Client: The target is an SMI1/KNR4 family protein from Streptomyces.

Target sequence: MTAVTQLLDDIQERLTLLRRPVVADLERPGLPEDELRRMLGDVPDEVRDWFSWCNGTRRRAGQTVGDAAFIPGYIFPSASEARGVRRPGHRDLDAMGEWLPILLSASSDLYAAVWKGSAFVGVAGVLQGAETEIEFLTVEEMLRVQLAAFGSGAYFLDEGELEVDDDLLDDAYRQVTGREPLD

Starting minibinder: GRRRRRERGRRVRRILRRNGLPVEIDDDGDWIVRAPASLFSEEDLADFDNDDPDFVTIPLFRR

Structure prediction before any mutation:
Amino acid sequence: MTAVTQLLDDIQERLTLLRRPVVADLERPGLPEDELRRMLGDVPDEVRDWFSWCNGTRRRAGQTVGDAAFIPGYIFPSASEARGVRRPGHRDLDAMGEWLPILLSASSDLYAAVWKGSAFVGVAGVLQGAETEIEFLTVEEMLRVQLAAFGSGAYFLDEGELEVDDDLLDDAYRQVTGREPLD
Amino acid sequence: GRRRRRERGRRVRRILRRNGLPVEIDDDGDWIVRAPASLFSEEDLADFDNDDPDFVTIPLFRR
Repeated sequence: MTAVTQLLDDIQERLTLLRRPVVADLERPGLPEDELRRMLGDVPDEVRDWFSWCNGTRRRAGQTVGDAAFIPGYIFPSASEARGVRRPGHRDLDAMGEWLPILLSASSDLYAAVWKGSAFVGVAGVLQGAETEIEFLTVEEMLRVQLAAFGSGAYFLDEGELEVDDDLLDDAYRQVTGREPLD
Repeated sequence: GRRRRRERGRRVRRILRRNGLPVEIDDDGDWIVRAPASLFSEEDLADFDNDDPDFVTIPLFRR
């Protein structure tokens, strides 16, 4: 059990306790190693752990955007979906290194793992129309912030929908990373 | 700047969530949401293609 897969299990438990429909739609376990290598090539261990834990979110008739979310506003993609998003490239991410998206959302905002050869660069927060920045040093760090957000109530239910309190999320970021949130 | 773009993304996603809009699969197999254009300001709509004056198609996964 790696730190990434352990934290993903913890987040799934939070979603289960909040009765989020997405739990039933996570395609788990993910892809075996030989299939991951064939589909994604050589990727960092944390990216391999990510897609070995889950290969995306099953589409279901009548499913809403809120039903599908793994964290507020973001959906866990399959390896195939991630590769499809990666294929046309992205100016800022391409300049930073090799990359693959790990969380996708409407309006083309996403989180991407970024690396150069054997060196992990970080997890970039990509916001359409803004310069791309590294927000987390590792996938583990991102997941620790997200788990802290569930624990603090930064991620909360409002009228049956998973919402985010921006100030509490910034607090969780500071607490876990020791850094100020970007912008 | 970056803060404004983050706030826009969150606003778009909140609108989709709060209106309970279903996720659909388009002809290419991509996840989309078809939403009434009236739910969004012109500023929020600027980055989406619209081939129907009353609806927008918002991709969740775009190539």

Consultant: All structures here are models, and the effects on binding are estimates that no experiment has tested.

Client: What comes of changing the binder's arginine 2 to glutamate and isoleucine 25 to leucine?

Consultant: This variant underperforms the starting design in silico. Arg2, in the binder's first helix, forms a salt bridge with target Glu135, hydrogen-bonds to the backbone of Gly125 and Glu131, and lies against Leu127, Glu133 and Asp183. Glutamate finds no lasting partner, plausibly because this acidic patch repels it. Leu25 also loses the contact that Ile25 makes from a strand to target Arg59, so either substitution could contribute.

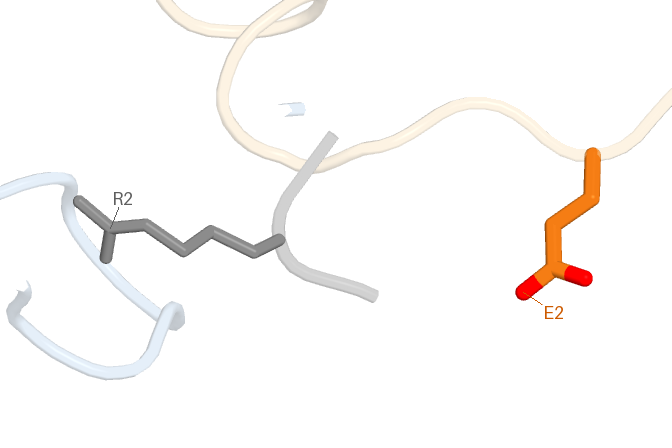
Arginine 2 to glutamate, with the old binder overlaid on the new pose, the old side chain gray and the new one orange; target residues, blue in the close-ups, are too distant to appear here. The close-ups each come from a single predicted structure, whose polar contacts are dashed; the text goes by what most predictions agree on, which may be fewer bonds.

Client: And aspartate 47 to arginine with proline 59 to asparagine?

Consultant: The pair is inferior by the score. Binder residue 47, in the second helix, only grazes target Gln128 before and after, and strand residue 59 stays at the fringe of the target's Ser105 to Ser108 loop. These faint contacts do not explain the result. The starting design remains the working design.

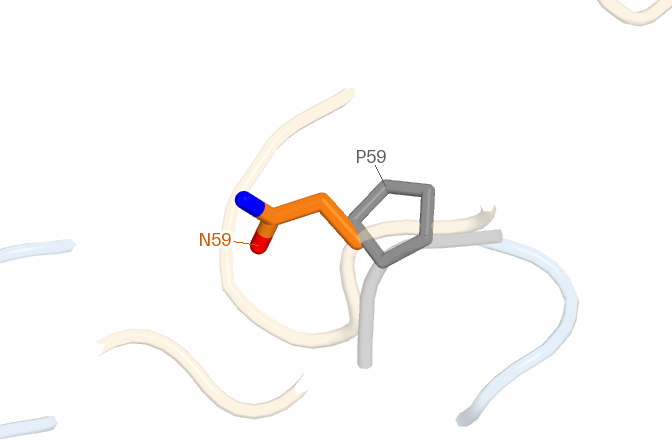
Proline 59 to asparagine, with no target residue near enough to show.

Client: What about phenylalanine 61 to glycine?

Consultant: It is predicted to be harmless, though no improvement, and is not kept. In the binder's terminal loop, Phe61 rests against target Glu81 and Leu104. Glycine gives that up but makes a backbone hydrogen bond with target Ser105, while binder Leu60 gains contact with Ile75 and Ser105. These gains may offset the missing ring.

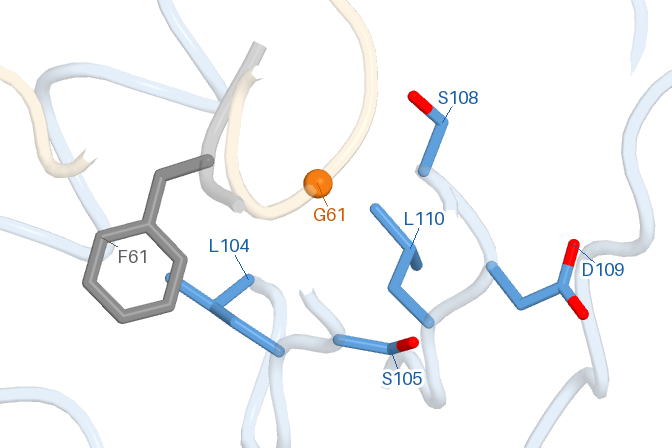
Phenylalanine 61 to glycine near target Leu104, Ser105 and Leu110, with the old binder overlaid on the new pose.

Client: Suppose arginine 18 goes to asparagine and arginine 63 to phenylalanine?

Consultant: That combination is predicted to be harmful. Binder Arg18, on the first helix, skims target Asp158, and asparagine skims Glu159 instead. At the binder's tip, Arg63 sits near the like charge of target Arg87. Phenylalanine removes that pairing but establishes no stable contact. Losing a positive charge near acidic residues may be costly, although the two effects cannot be separated.

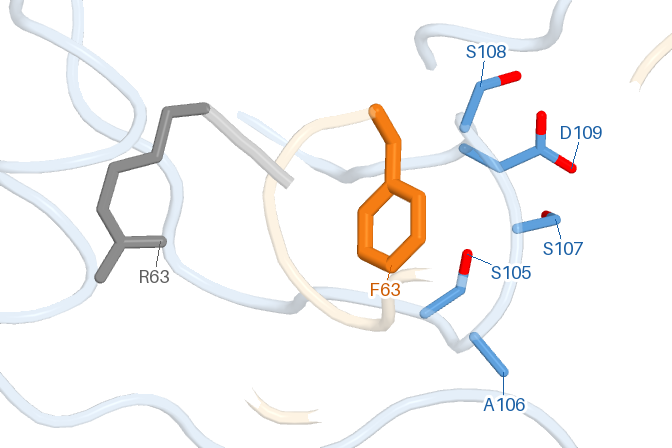
Arginine 63 to phenylalanine beside target Ser105 to Asp109, with the old binder overlaid on the new pose.

Client: How does arginine 63 to valine fare?

Consultant: It outperforms the working design in silico by a wide margin. The closeness to target Arg87 disappears, and valine settles against His90 and Leu110. Elsewhere, binder Leu16 reaches target Ala106, Leu60 reaches Ile75, and Arg14 hydrogen-bonds to the backbone of Val164. Since phenylalanine also removes the charge without finding a seat, the fit of a compact nonpolar side chain probably matters. The Val63 variant becomes the working design.

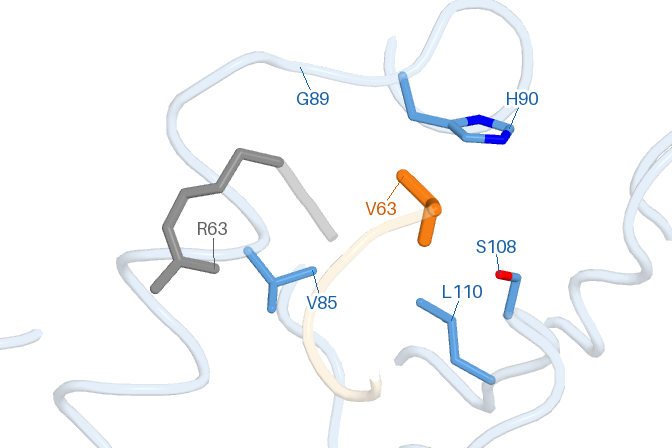
Arginine 63 to valine near target Val85, His90 and Leu110, with the old binder overlaid on the new pose.

Client: What happens with leucine 21 to tyrosine plus arginine 62 to leucine?

Consultant: The variant is far inferior by the score, and no reliable bound arrangement emerges. In the working design, loop residue Leu21 makes a backbone hydrogen bond with target Val65, while Arg62 only brushes target Val85 and Ser108. A bulky ring might disturb that loop, but the contacts cannot assign the blame.

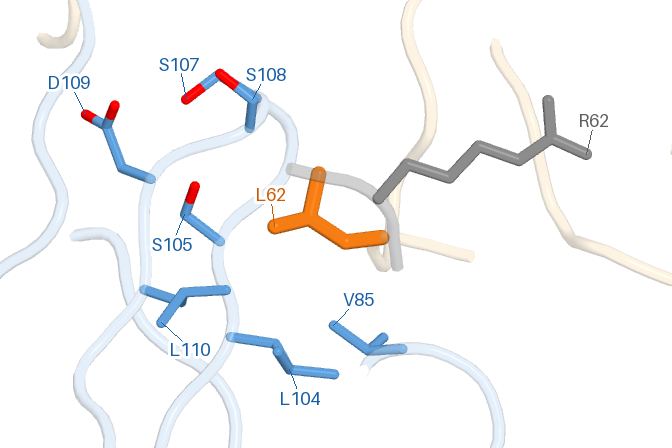
Arginine 62 to leucine, with target Val85, Leu104, Ser105 and Ser107 to Leu110.

Client: And arginine 8 to valine with proline 22 to lysine?

Consultant: Together they are predicted to be very harmful. Valine cannot supply the hydrogen bond that Arg8 makes from the first helix to target Gln128. Lys22 meets target Gly62, where proline only grazes Gln63 and Thr64, but binder Ile25, Trp31 and Val63 lose contact with target Arg59, Thr57 and His90, respectively. Proline's rigidity may help organize the loop, though neither substitution is isolated.

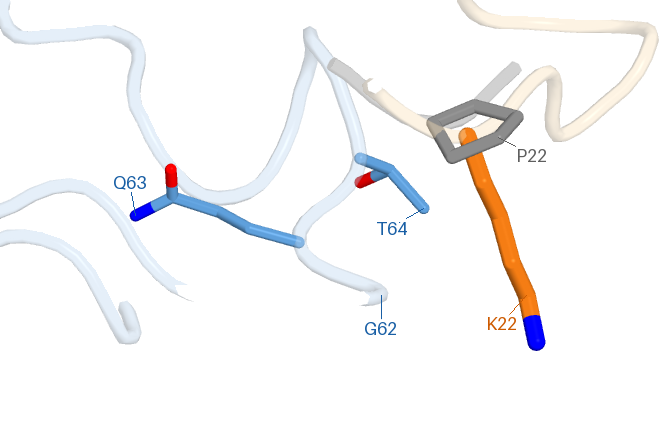
Proline 22 to lysine beside target Gly62, Gln63 and Thr64.

Client: What about arginine 2 to serine and arginine 3 to lysine?

Consultant: This variant underperforms heavily in silico. Serine hydrogen-bonds to target Glu133, but the salt bridge to Glu135 and the bonds to the target backbone are gone. Its helix neighbor, Lys3, touches target Asp183 just as arginine does. That points toward position 2 as the likelier cause, since serine lacks both reach and charge.

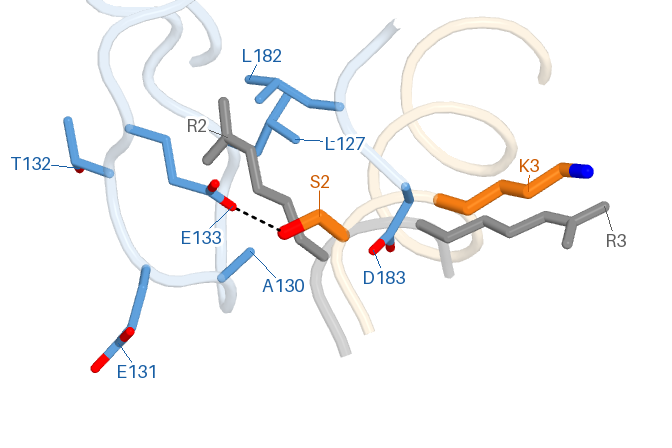
Arginine 2 to serine and arginine 3 to lysine, near target Leu127, Glu131, Glu133 and Asp183.

Client: And arginine 2 to isoleucine alone?

Consultant: It is predicted to be severely harmful, leaving the binder without a dependable placement. Isoleucine offers a nonpolar surface but cannot pair with target Glu135 or donate side-chain hydrogen bonds to Gly125 and Glu131. This single substitution, consistent with the glutamate and serine variants, suggests that the site needs arginine's long, positively charged side chain.

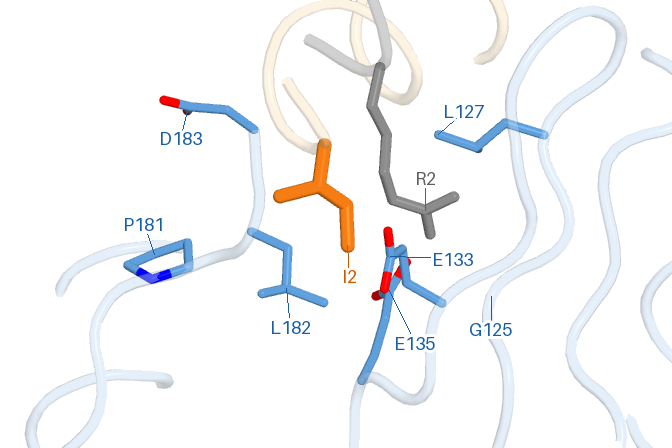
Arginine 2 to isoleucine, overlaid on the earlier design's pose, near target Gly125, Leu127, Glu133 and Glu135.

Client: How about arginine 5 to alanine?

Consultant: The substitution is inferior by the score. From the binder's first helix, Arg5 hydrogen-bonds to the backbone of target Gln128 and lies along Gly129 and Ala130. Alanine touches Leu127 instead, and binder Leu16 and Leu60 lose their contacts with target Ala106 and Ile75. A methyl group seems a poor replacement for arginine's hold on this target loop.

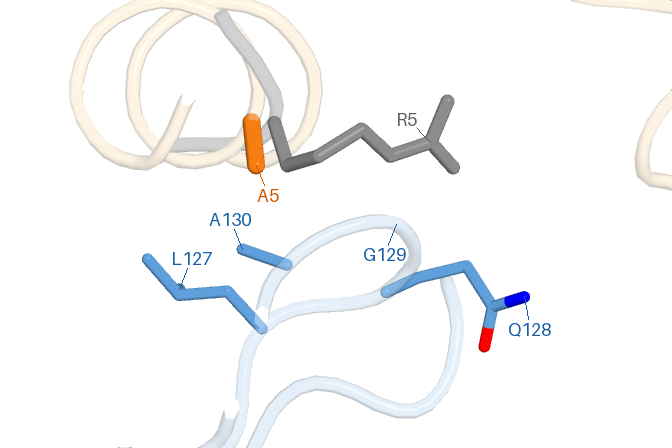
Arginine 5 to alanine beside target Leu127 to Ala130.

Client: What does leucine 60 to lysine do?

Consultant: It underperforms badly in silico. Leu60, in the binder's terminal loop, nestles against target Ile75 and Ala106. Lysine makes only glancing contacts, and the binder repositions. Binder Arg3 gains salt bridges to target Asp167 and Asp170, which apparently do not compensate. The likely problem is a charge placed on a nonpolar patch.

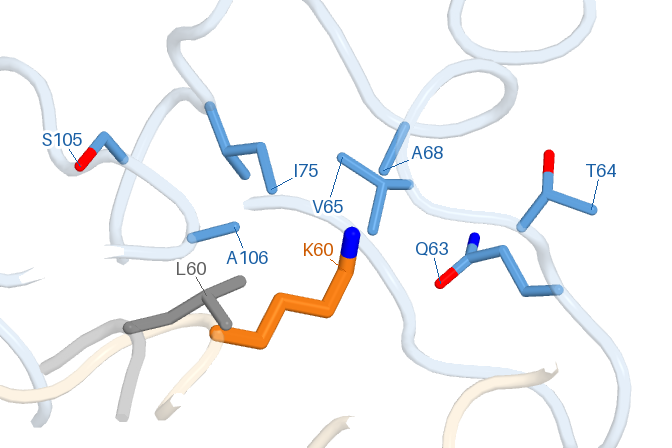
Leucine 60 to lysine, with target Val65, Ile75, Ser105 and Ala106.

Client: And leucine 16 to lysine with phenylalanine 61 to isoleucine?

Consultant: By the score, this pair is much inferior, and the modeled complex is too uncertain to interpret. Beforehand, Leu16 on the binder's helix touches target Ala106, and Phe61 touches Glu81, Val85 and Leu104. Glycine is tolerated at 61 in the starting design, so suspicion falls on a lysine next to nonpolar Ala106, though isoleucine may bring its own problems.

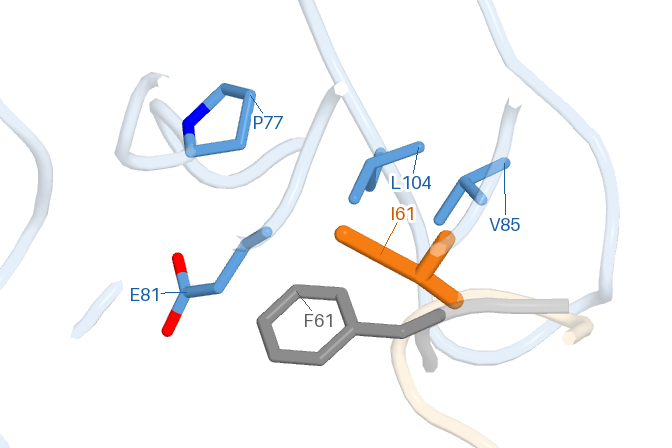
Phenylalanine 61 to isoleucine, overlaid on the earlier design's pose, near target Pro77, Glu81, Val85 and Leu104.

Client: What about valine 23 to alanine and valine 63 to methionine?

Consultant: A strongly harmful effect is predicted. Loop residue Val23 makes a backbone hydrogen bond with target Gln63 and leans against Val65, and alanine keeps neither. Met63 lies against target Glu81 rather than His90 and Leu110, and the binder sits differently. Both valines may suit their sites in shape, but their shares of the loss are unresolved.

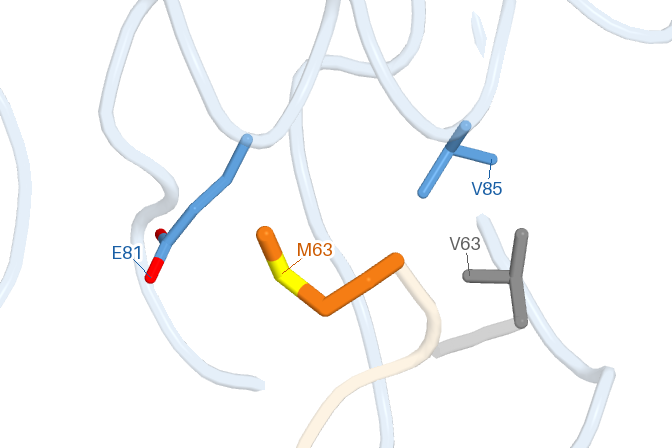
Valine 63 to methionine near target Glu81 and Val85, with the old binder overlaid on the new pose.

Client: And arginine 17 to tyrosine?

Consultant: Tyrosine underperforms sharply in silico, with no trustworthy binding arrangement. Arg17, late in the binder's first helix, forms a salt bridge with target Glu163, hydrogen-bonds to the backbone of Leu162 and lies against Glu161. A neutral, rigid ring presumably cannot reproduce that grip on an acidic strand.

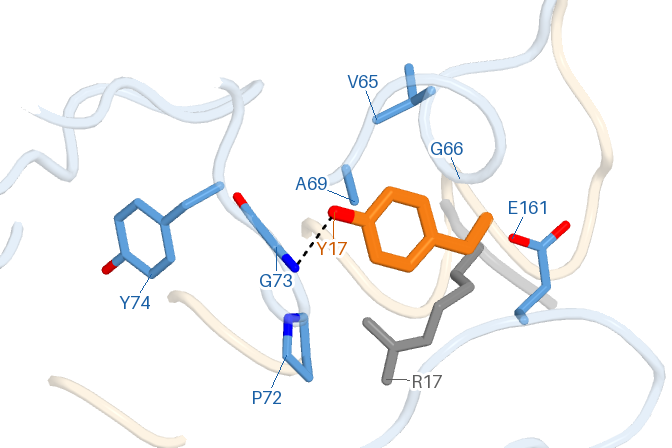
Arginine 17 to tyrosine, with target Val65, Pro72, Tyr74 and Glu161.

Client: What comes of leucine 21 to methionine with leucine 60 to isoleucine?

Consultant: The pair is predicted to be helpful, and both substitutions enter the working design. Met21 preserves the backbone hydrogen bond with target Val65. Ile60 keeps target Ile75 and Ala106 and adds Ser105, while binder Arg13 and Trp31 gain contact with target Ser107 and Arg58. Isoleucine may fill this patch better while staying nonpolar, but neither substitution can take the credit alone.

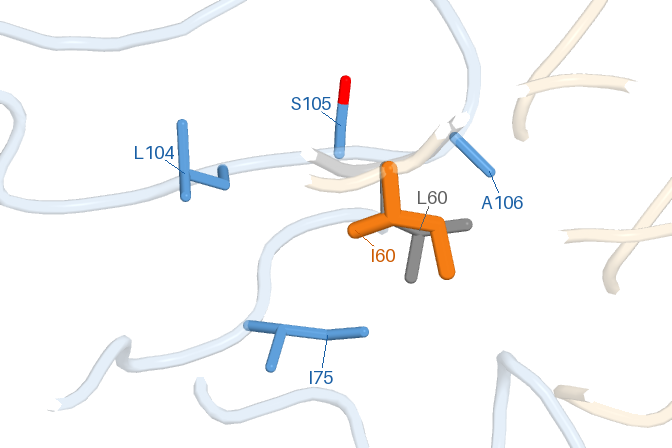
Leucine 60 to isoleucine against target Ile75, Leu104, Ser105 and Ala106.

Client: Which design is best overall?

Consultant: That last one, carrying Met21, Ile60 and Val63. It is far superior to the start by the score, and its interface is predicted with confidence.

Final sequence: GRRRRRERGRRVRRILRRNGMPVEIDDDGDWIVRAPASLFSEEDLADFDNDDPDFVTIPIFRV

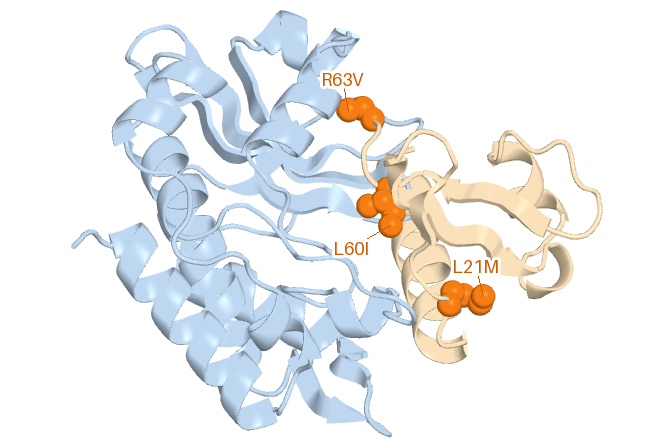
The final complex, with the target pale blue, the binder pale orange and the side chains that differ from the start as orange spheres.

Client: So what does this target want from a binder?

Consultant: The predictions favor an arginine-rich helix facing the target's acidic residues and exposed backbone. The clearest cases are binder Arg2 at target Glu135, Arg17 at Glu163, and Arg5 at the Gln128 loop. Binder arginines 6, 10, 13, 14 and 18 add salt bridges in the final model, though their individual value is untested.

They also favor nonpolar side chains in the terminal loop: isoleucine or leucine at 60 against target Ile75 and Ala106, and compact valine at 63 against His90 and Leu110. Phe61's ring appears less essential. With weaker evidence, they support keeping Leu16 by target Ala106, Arg8 by Gln128, and the loop at 21 to 23 that hydrogen-bonds to the backbone of target Gln63 and Val65.

They argue against stripping arginine from positions 2, 5 or 17, placing lysine at 60 or possibly 16, and ending the binder with a positive side chain near target Arg87.